Student: The target is an SCP2 domain-containing protein from Chironomus: MGLISEAEAFPKIQARLDKVDPNNQKVVHVFKLKIQQNGAIVKTMMLDLVKIKFYEGDEEAECTLVLDDALLNDIVFKRTDGMEELKDGRLVVEGNVELLMKLKEALSGPPPS

The starting antibody Fv, with heavy (HC) and light (LC) chains each numbered sequentially, is: VH: QVQLVQSGAEVKKPGASVKVSCKASGYTFTGHFMHWVRQAPGQGLEWIGKIFPGRGRTHFNQKFEDRATLTVDRSTSTVYMELSSLRSEDTAVYYCAKFGNIRRDYWGQGTTVTVSS VL: DIQMTQSPSSLSASVGDRVTITCRTSGNILIFLAWYQQKPGKAPKLLIYNANRLADAVPSRFSGSGSGTDYTLTISSLQPEDFATYYCQHLYSSPYTFGGGTKVEIK

Where is the site?

Tutor: It spans target helix residues M83, L86, K87, V97, E98 and M101, the V92–E94 strand, and loops bearing H29, E60–E62, G89, G95 and N96. All structures and binding effects here are computed, not measured.

Student: HC R55 rests against target V30, HC N101 grazes V93 and V97, and LC R53 hydrogen-bonds to D88's backbone. Does HC R55→K/HC N101→V/LC R53→E impair binding?

Tutor: Yes, severely, in the prediction. No reliable pose emerges, and the three substitutions cannot be separated.

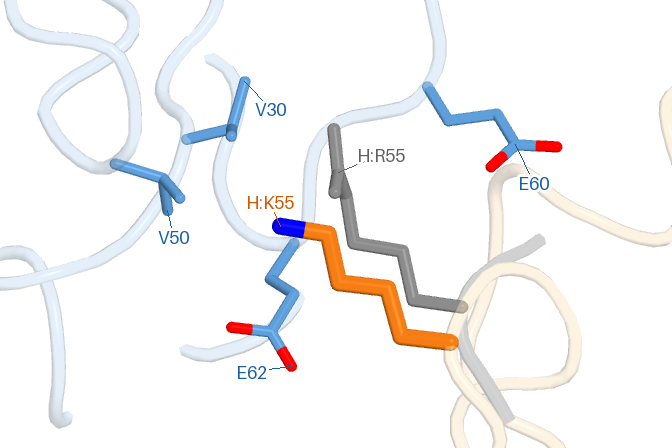
HC R55→K with target V30, V50, E60 and E62; old side chains are gray, new ones orange, target residues blue. In every panel, a dashed line is a polar contact in that particular model; the text counts only contacts that most of the models share.

Student: LC I31 lies against target L86 and K87. Is HC N101→L/LC I31→A a gain-of-binding mutant?

Tutor: No, predicted binding falls sharply, with no dependable pose. Alanine may cover L86 poorly, or HC 101 may need a polar side chain.

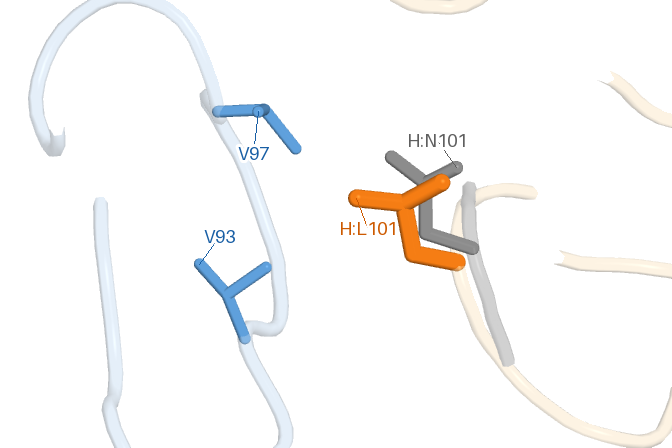
HC N101→L, overlaid on the earlier pose, with target V93 and V97.

Student: Neither old arginine in HC R103→K/HC R104→L makes steady target contact. Is the mutant stronger, weaker or unchanged?

Tutor: Weaker, as modelled. The new residues make no steady contact either, and HC R55 leaves target V30. The cause is unclear.

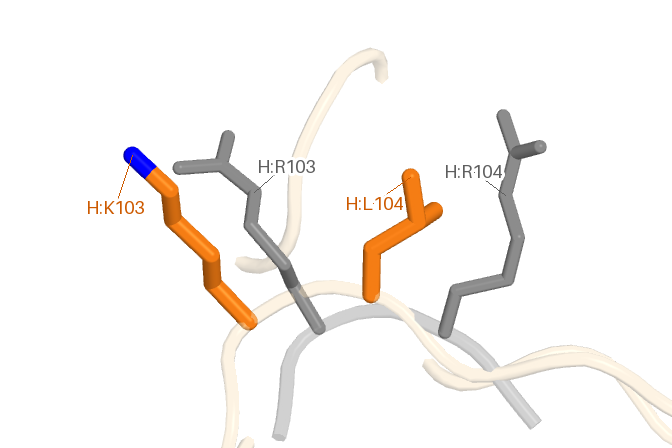
HC R103→K/HC R104→L, with no target residue close enough to draw.

Student: HC F33 contacts target E62, G95 and N96, and HC F52 contacts E60–E62. Does HC F33→L/HC F52→H bind more tightly?

Tutor: Yes, it is predicted to, and becomes the running best. HC L33 keeps N96 and HC H52 keeps E62. Target E60 trades HC T30 for HC T28 and a hydrogen bond with HC H32. Smaller side chains may let the loops settle against these acidic residues.

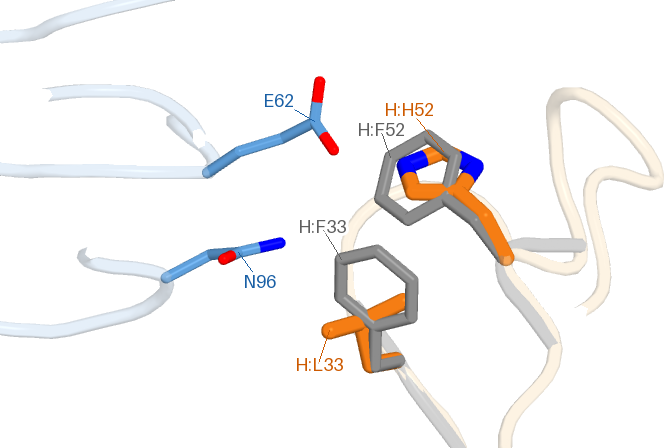
HC F33→L/HC F52→H with target E62 and N96, the old binder overlaid on the new pose.

Student: In that design, LC L30 touches target M101, LC N50 hydrogen-bonds to V93's backbone, and LC Y92 skims V97 and E98. Is LC L30→T/LC N50→Q/LC Y92→Q better, worse or equivalent?

Tutor: Much worse in the model, with no trustworthy pose. Lost hydrophobic surface could matter, as could glutamine overshooting the backbone bond.

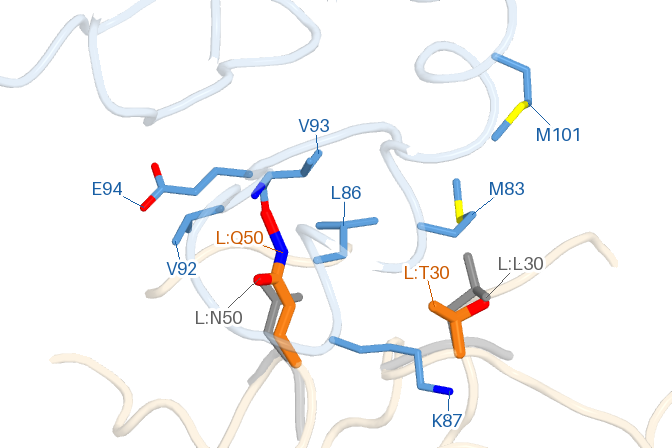
LC L30→T/LC N50→Q with target M83, L86, K87, V92–E94 and M101.

Student: HC G100 forms a backbone hydrogen bond with target G95, and LC Y96 hydrogen-bonds to E98. Is binding impaired by HC G100→H/LC Y96→H?

Tutor: Yes, predicted binding drops. HC H100 keeps the bond and presses against G95 and N96, but LC H96 scarcely reaches E98. Losing tyrosine's hydroxyl may outweigh the added packing.

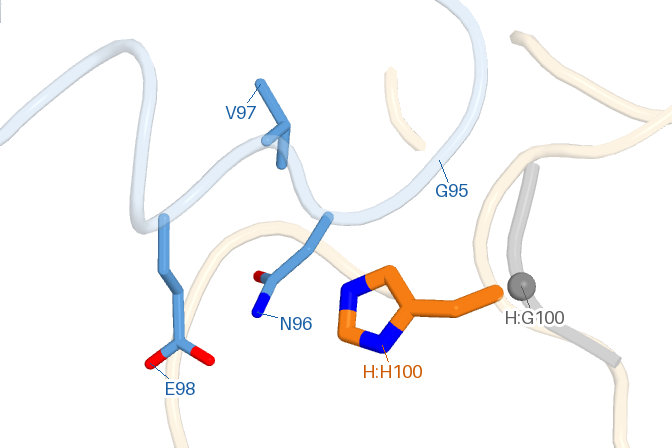
HC G100→H with target G95–E98.

Student: HC H32 hydrogen-bonds to target E60, LC R53 touches V92, and LC S94's backbone bonds to E98. Does HC H32→K/LC R53→M/LC S94→K gain binding?

Tutor: No, a large loss is predicted, and the pose is uncertain. Placing lysines near glutamates apparently isn't enough.

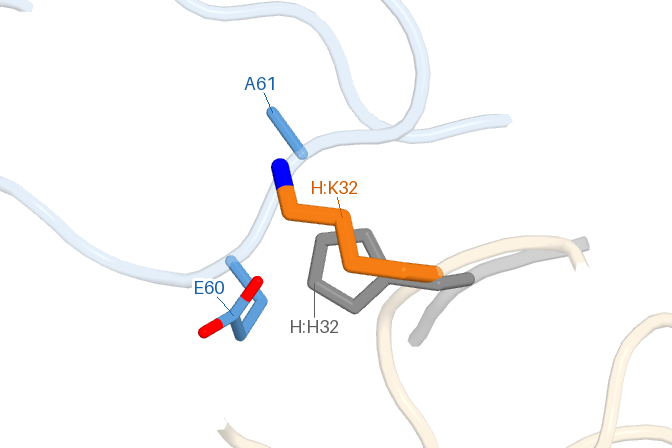
HC H32→K with target E60 and A61.

Student: HC G31 grazes target A61, HC R55 now touches V50, and HC I102 touches E94. How does HC G31→S/HC R55→D/HC I102→T sort: stronger, weaker or unchanged?

Tutor: Stronger by prediction, so all three carry forward. HC S31 brushes E60 and E62, HC D55 brushes H29, and HC T102 stays against E94, while HC T28 stops packing on E60. Threonine may suit a charged neighbor better than isoleucine, but no substitution is isolated.

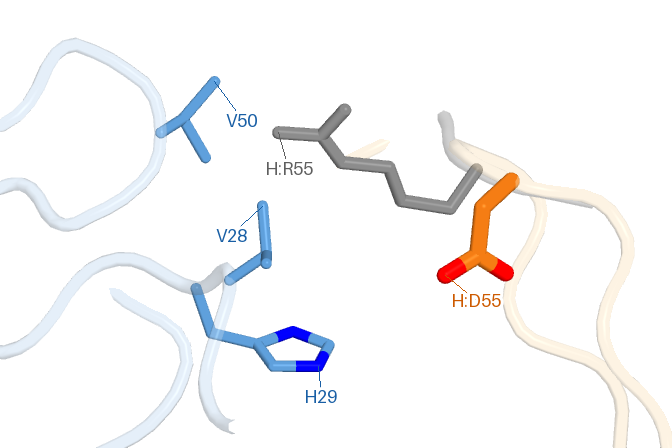
HC R55→D with target V28, H29 and V50.

Student: HC Y27 has no steady contact, LC Y92 touches target M101, and LC S93 touches E98. Does HC Y27→E/LC Y92→L/LC S93→Y bind more tightly than the running best?

Tutor: No, far less tightly in the model. HC E27 stays clear, LC Y93 keeps E98, and LC L92 only skims the helix. LC S94 and Y96 each lose an E98 contact, suggesting a disturbed loop.

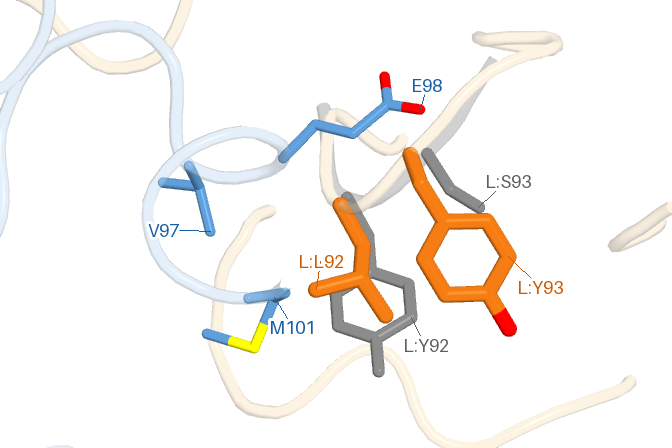
LC Y92→L/LC S93→Y with target V97, E98 and M101.

Student: HC R57 now lacks steady contact, and HC R103 grazes target E94. How do you rate HC R57→D/HC R103→A?

Tutor: A better predicted binder, and the new running best. Neither new residue makes steady contact. LC Y49 gains a hydrogen bond to E94, while LC S94 loses one to E98. The effect is probably indirect, and the contacts don't settle it.

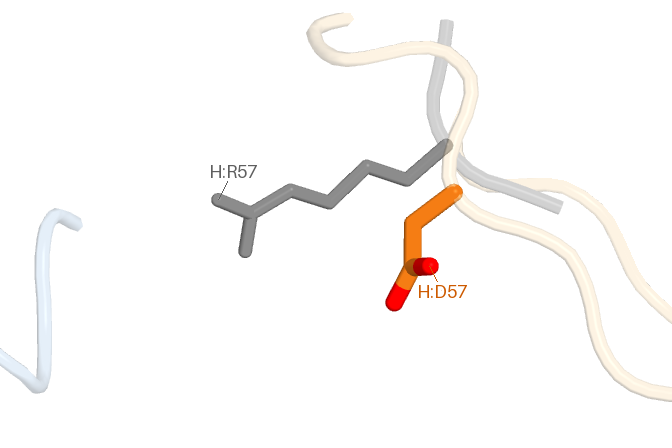
HC R57→D, with no target residue close enough to draw.

Student: LC I31 covers target L86 and K87, LC F32 covers L86, V93 and V97, and LC R53 touches V92. Does LC I31→W/LC F32→M/LC R53→M impair binding?

Tutor: Yes, heavily, as computed. LC W31 bonds to K87's backbone but gives up the packing, LC M32 loses V93, and LC M53 loses V92. The hydrophobic patch seems to need particular shapes.

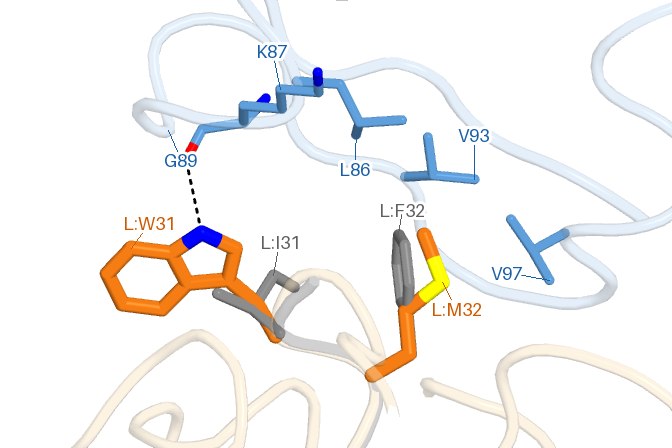
LC I31→W/LC F32→M with target L86, K87, G89, V93 and V97, the old binder overlaid on the new pose.

Student: LC Y92 skims target V97, E98 and M101, and LC S94's backbone bonds to E98. Is LC Y92→V/LC S94→H a gain?

Tutor: No, it is expected to lose much of its binding. LC H94 hydrogen-bonds to E98, but LC V92 loses contact, and LC S93 and Y96 stop packing on E98. The tyrosine at 92 may support the loop.

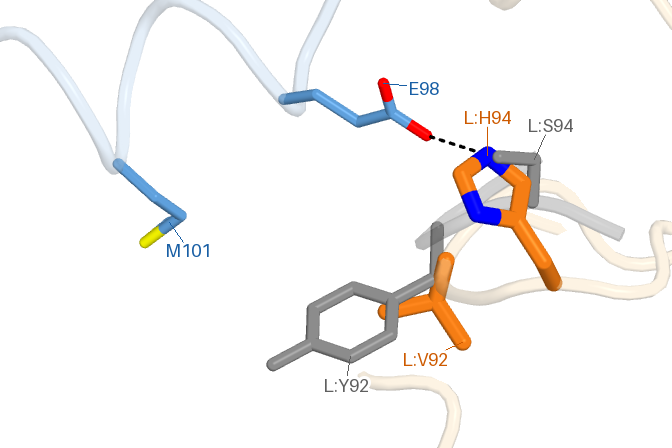
LC Y92→V/LC S94→H with target E98 and M101.

Student: HC H32 bonds to target E60, while HC N101 now bonds twice to G95's backbone and touches V97. Where does HC H32→E/HC N101→D fall?

Tutor: Among the much weaker predicted binders, without a credible pose. Glutamate would likely repel E60, and aspartate lacks asparagine's side-chain hydrogen-bond donor.

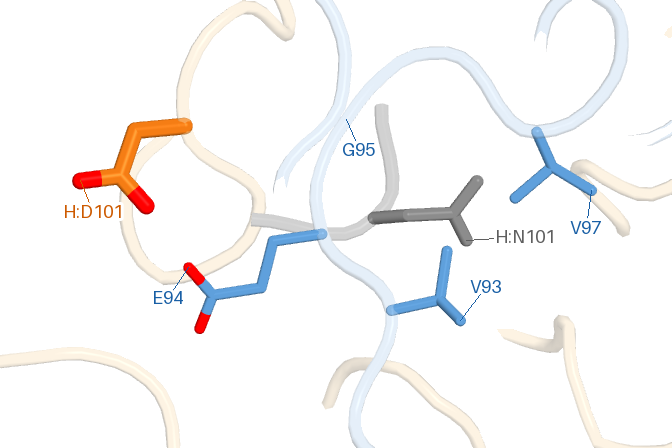
HC N101→D, overlaid on the earlier pose, with target V93, E94, G95 and V97.

Student: HC T28 hydrogen-bonds to target E60, and HC H52 to E62. Does HC T28→S/HC H52→S bind more tightly?

Tutor: No, about as tightly in the model, so the running best stays. HC S28 holds E60 through its backbone, while HC S52 lets go of E62. That bond appears dispensable.

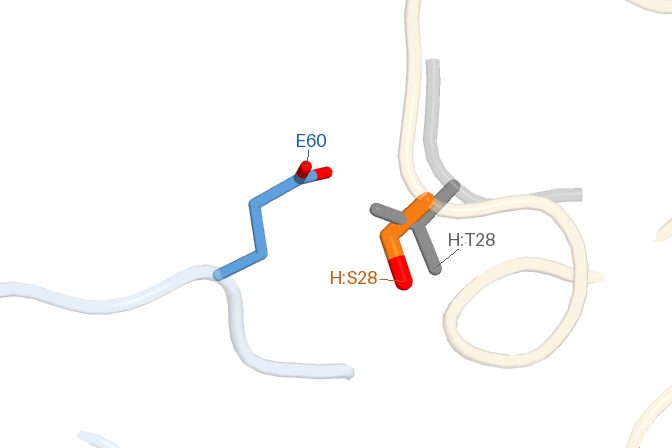
HC T28→S with target E60.

Student: LC F32 covers target L86, V93 and V97, while LC L91 and Y92 both graze V97. What is the verdict on LC F32→H/LC L91→M/LC Y92→P?

Tutor: A far worse predicted binder. LC H32 keeps only V97, LC M91 loses contact, LC P92 remains peripheral, and LC I31 leaves L86. Polar histidine probably suits this patch poorly, and proline may distort the loop.

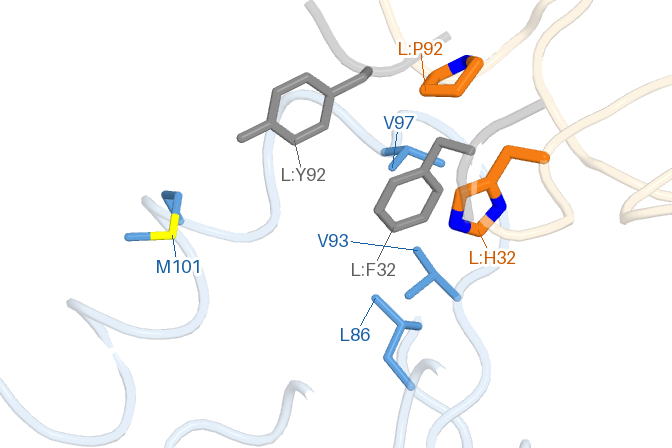
LC F32→H/LC Y92→P with target L86, V93, V97 and M101.

Student: HC H52 bonds to target E62, and LC S94's backbone to E98. Is binding impaired by HC H52→F/LC S94→P?

Tutor: Yes, the prediction is weaker. HC F52 touches H29 and E62, and LC P94 touches E98, but neither hydrogen-bonds. Since serine is tolerated at HC 52, phenylalanine's bulk or proline's missing backbone NH is the likelier cause.

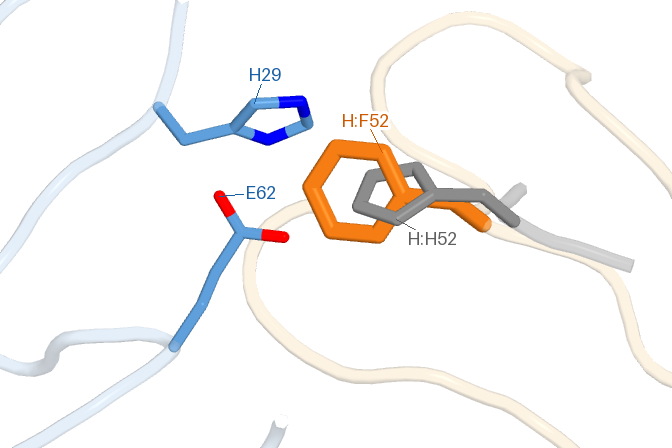
HC H52→F with target H29 and E62.

Student: HC D55 brushes target H29, and LC S93 rests against E98. Does HC D55→E/LC S93→T gain binding?

Tutor: No, it is predicted to be roughly neutral. The longer HC E55 hydrogen-bonds to H29. Around E98, LC S94 gains a bond while LC T93 and Y96 pack less, so the changes may cancel.

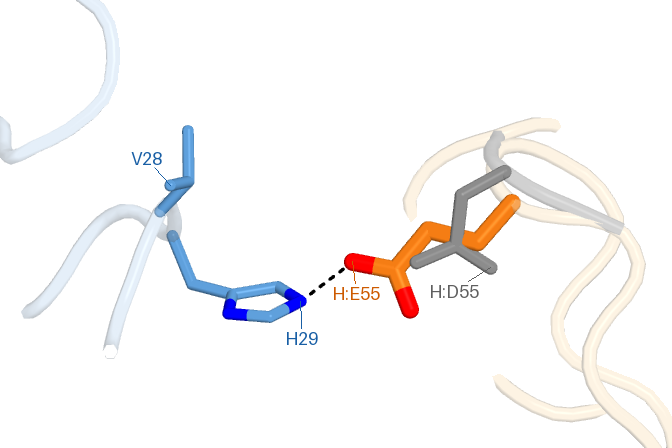
HC D55→E with target V28 and H29.

Student: Which design is best overall?

Tutor: The one carrying HC G31→S/F33→L/F52→H/R55→D/R57→D/I102→T/R103→A, predicted to bind far better than the start, with a confidently modelled interface: VH: QVQLVQSGAEVKKPGASVKVSCKASGYTFTSHLMHWVRQAPGQGLEWIGKIHPGDGDTHFNQKFEDRATLTVDRSTSTVYMELSSLRSEDTAVYYCAKFGNTARDYWGQGTTVTVSS VL: DIQMTQSPSSLSASVGDRVTITCRTSGNILIFLAWYQQKPGKAPKLLIYNANRLADAVPSRFSGSGSGTDYTLTISSLQPEDFATYYCQHLYSSPYTFGGGTKVEIK

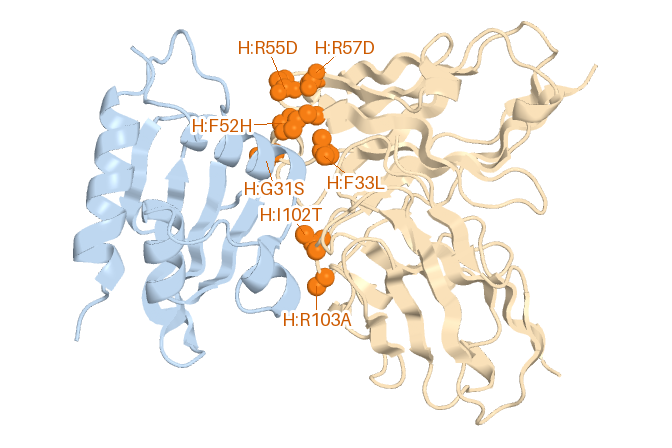
The final complex, target pale blue and binder pale orange, with side chains that differ from the start as orange spheres.

Student: What does this target want from a binder?

Tutor: The substitutions come in groups, so each preference is an inference. The predictions favor hydrophobic LC L30, I31 and F32 over the patch formed by target M83, L86, V93 and V97. Along the strand and turn, they favor hydrogen-bonding partners: HC N101 for G95, LC N50 for V93 and LC Y49 for E94. Target E60 suits HC H32 with a small polar residue at HC 28, and E98 suits LC S94, LC Y96 and a salt bridge from HC K50.

HC 52 accepts histidine or serine, and HC 55 either acid. The predictions disfavor replacing HC N101 or LC Y92, charging HC 32, and reshaping LC 30–32. Despite the site's glutamates, they do not reward simply adding positive charge: the best design has shed three arginines.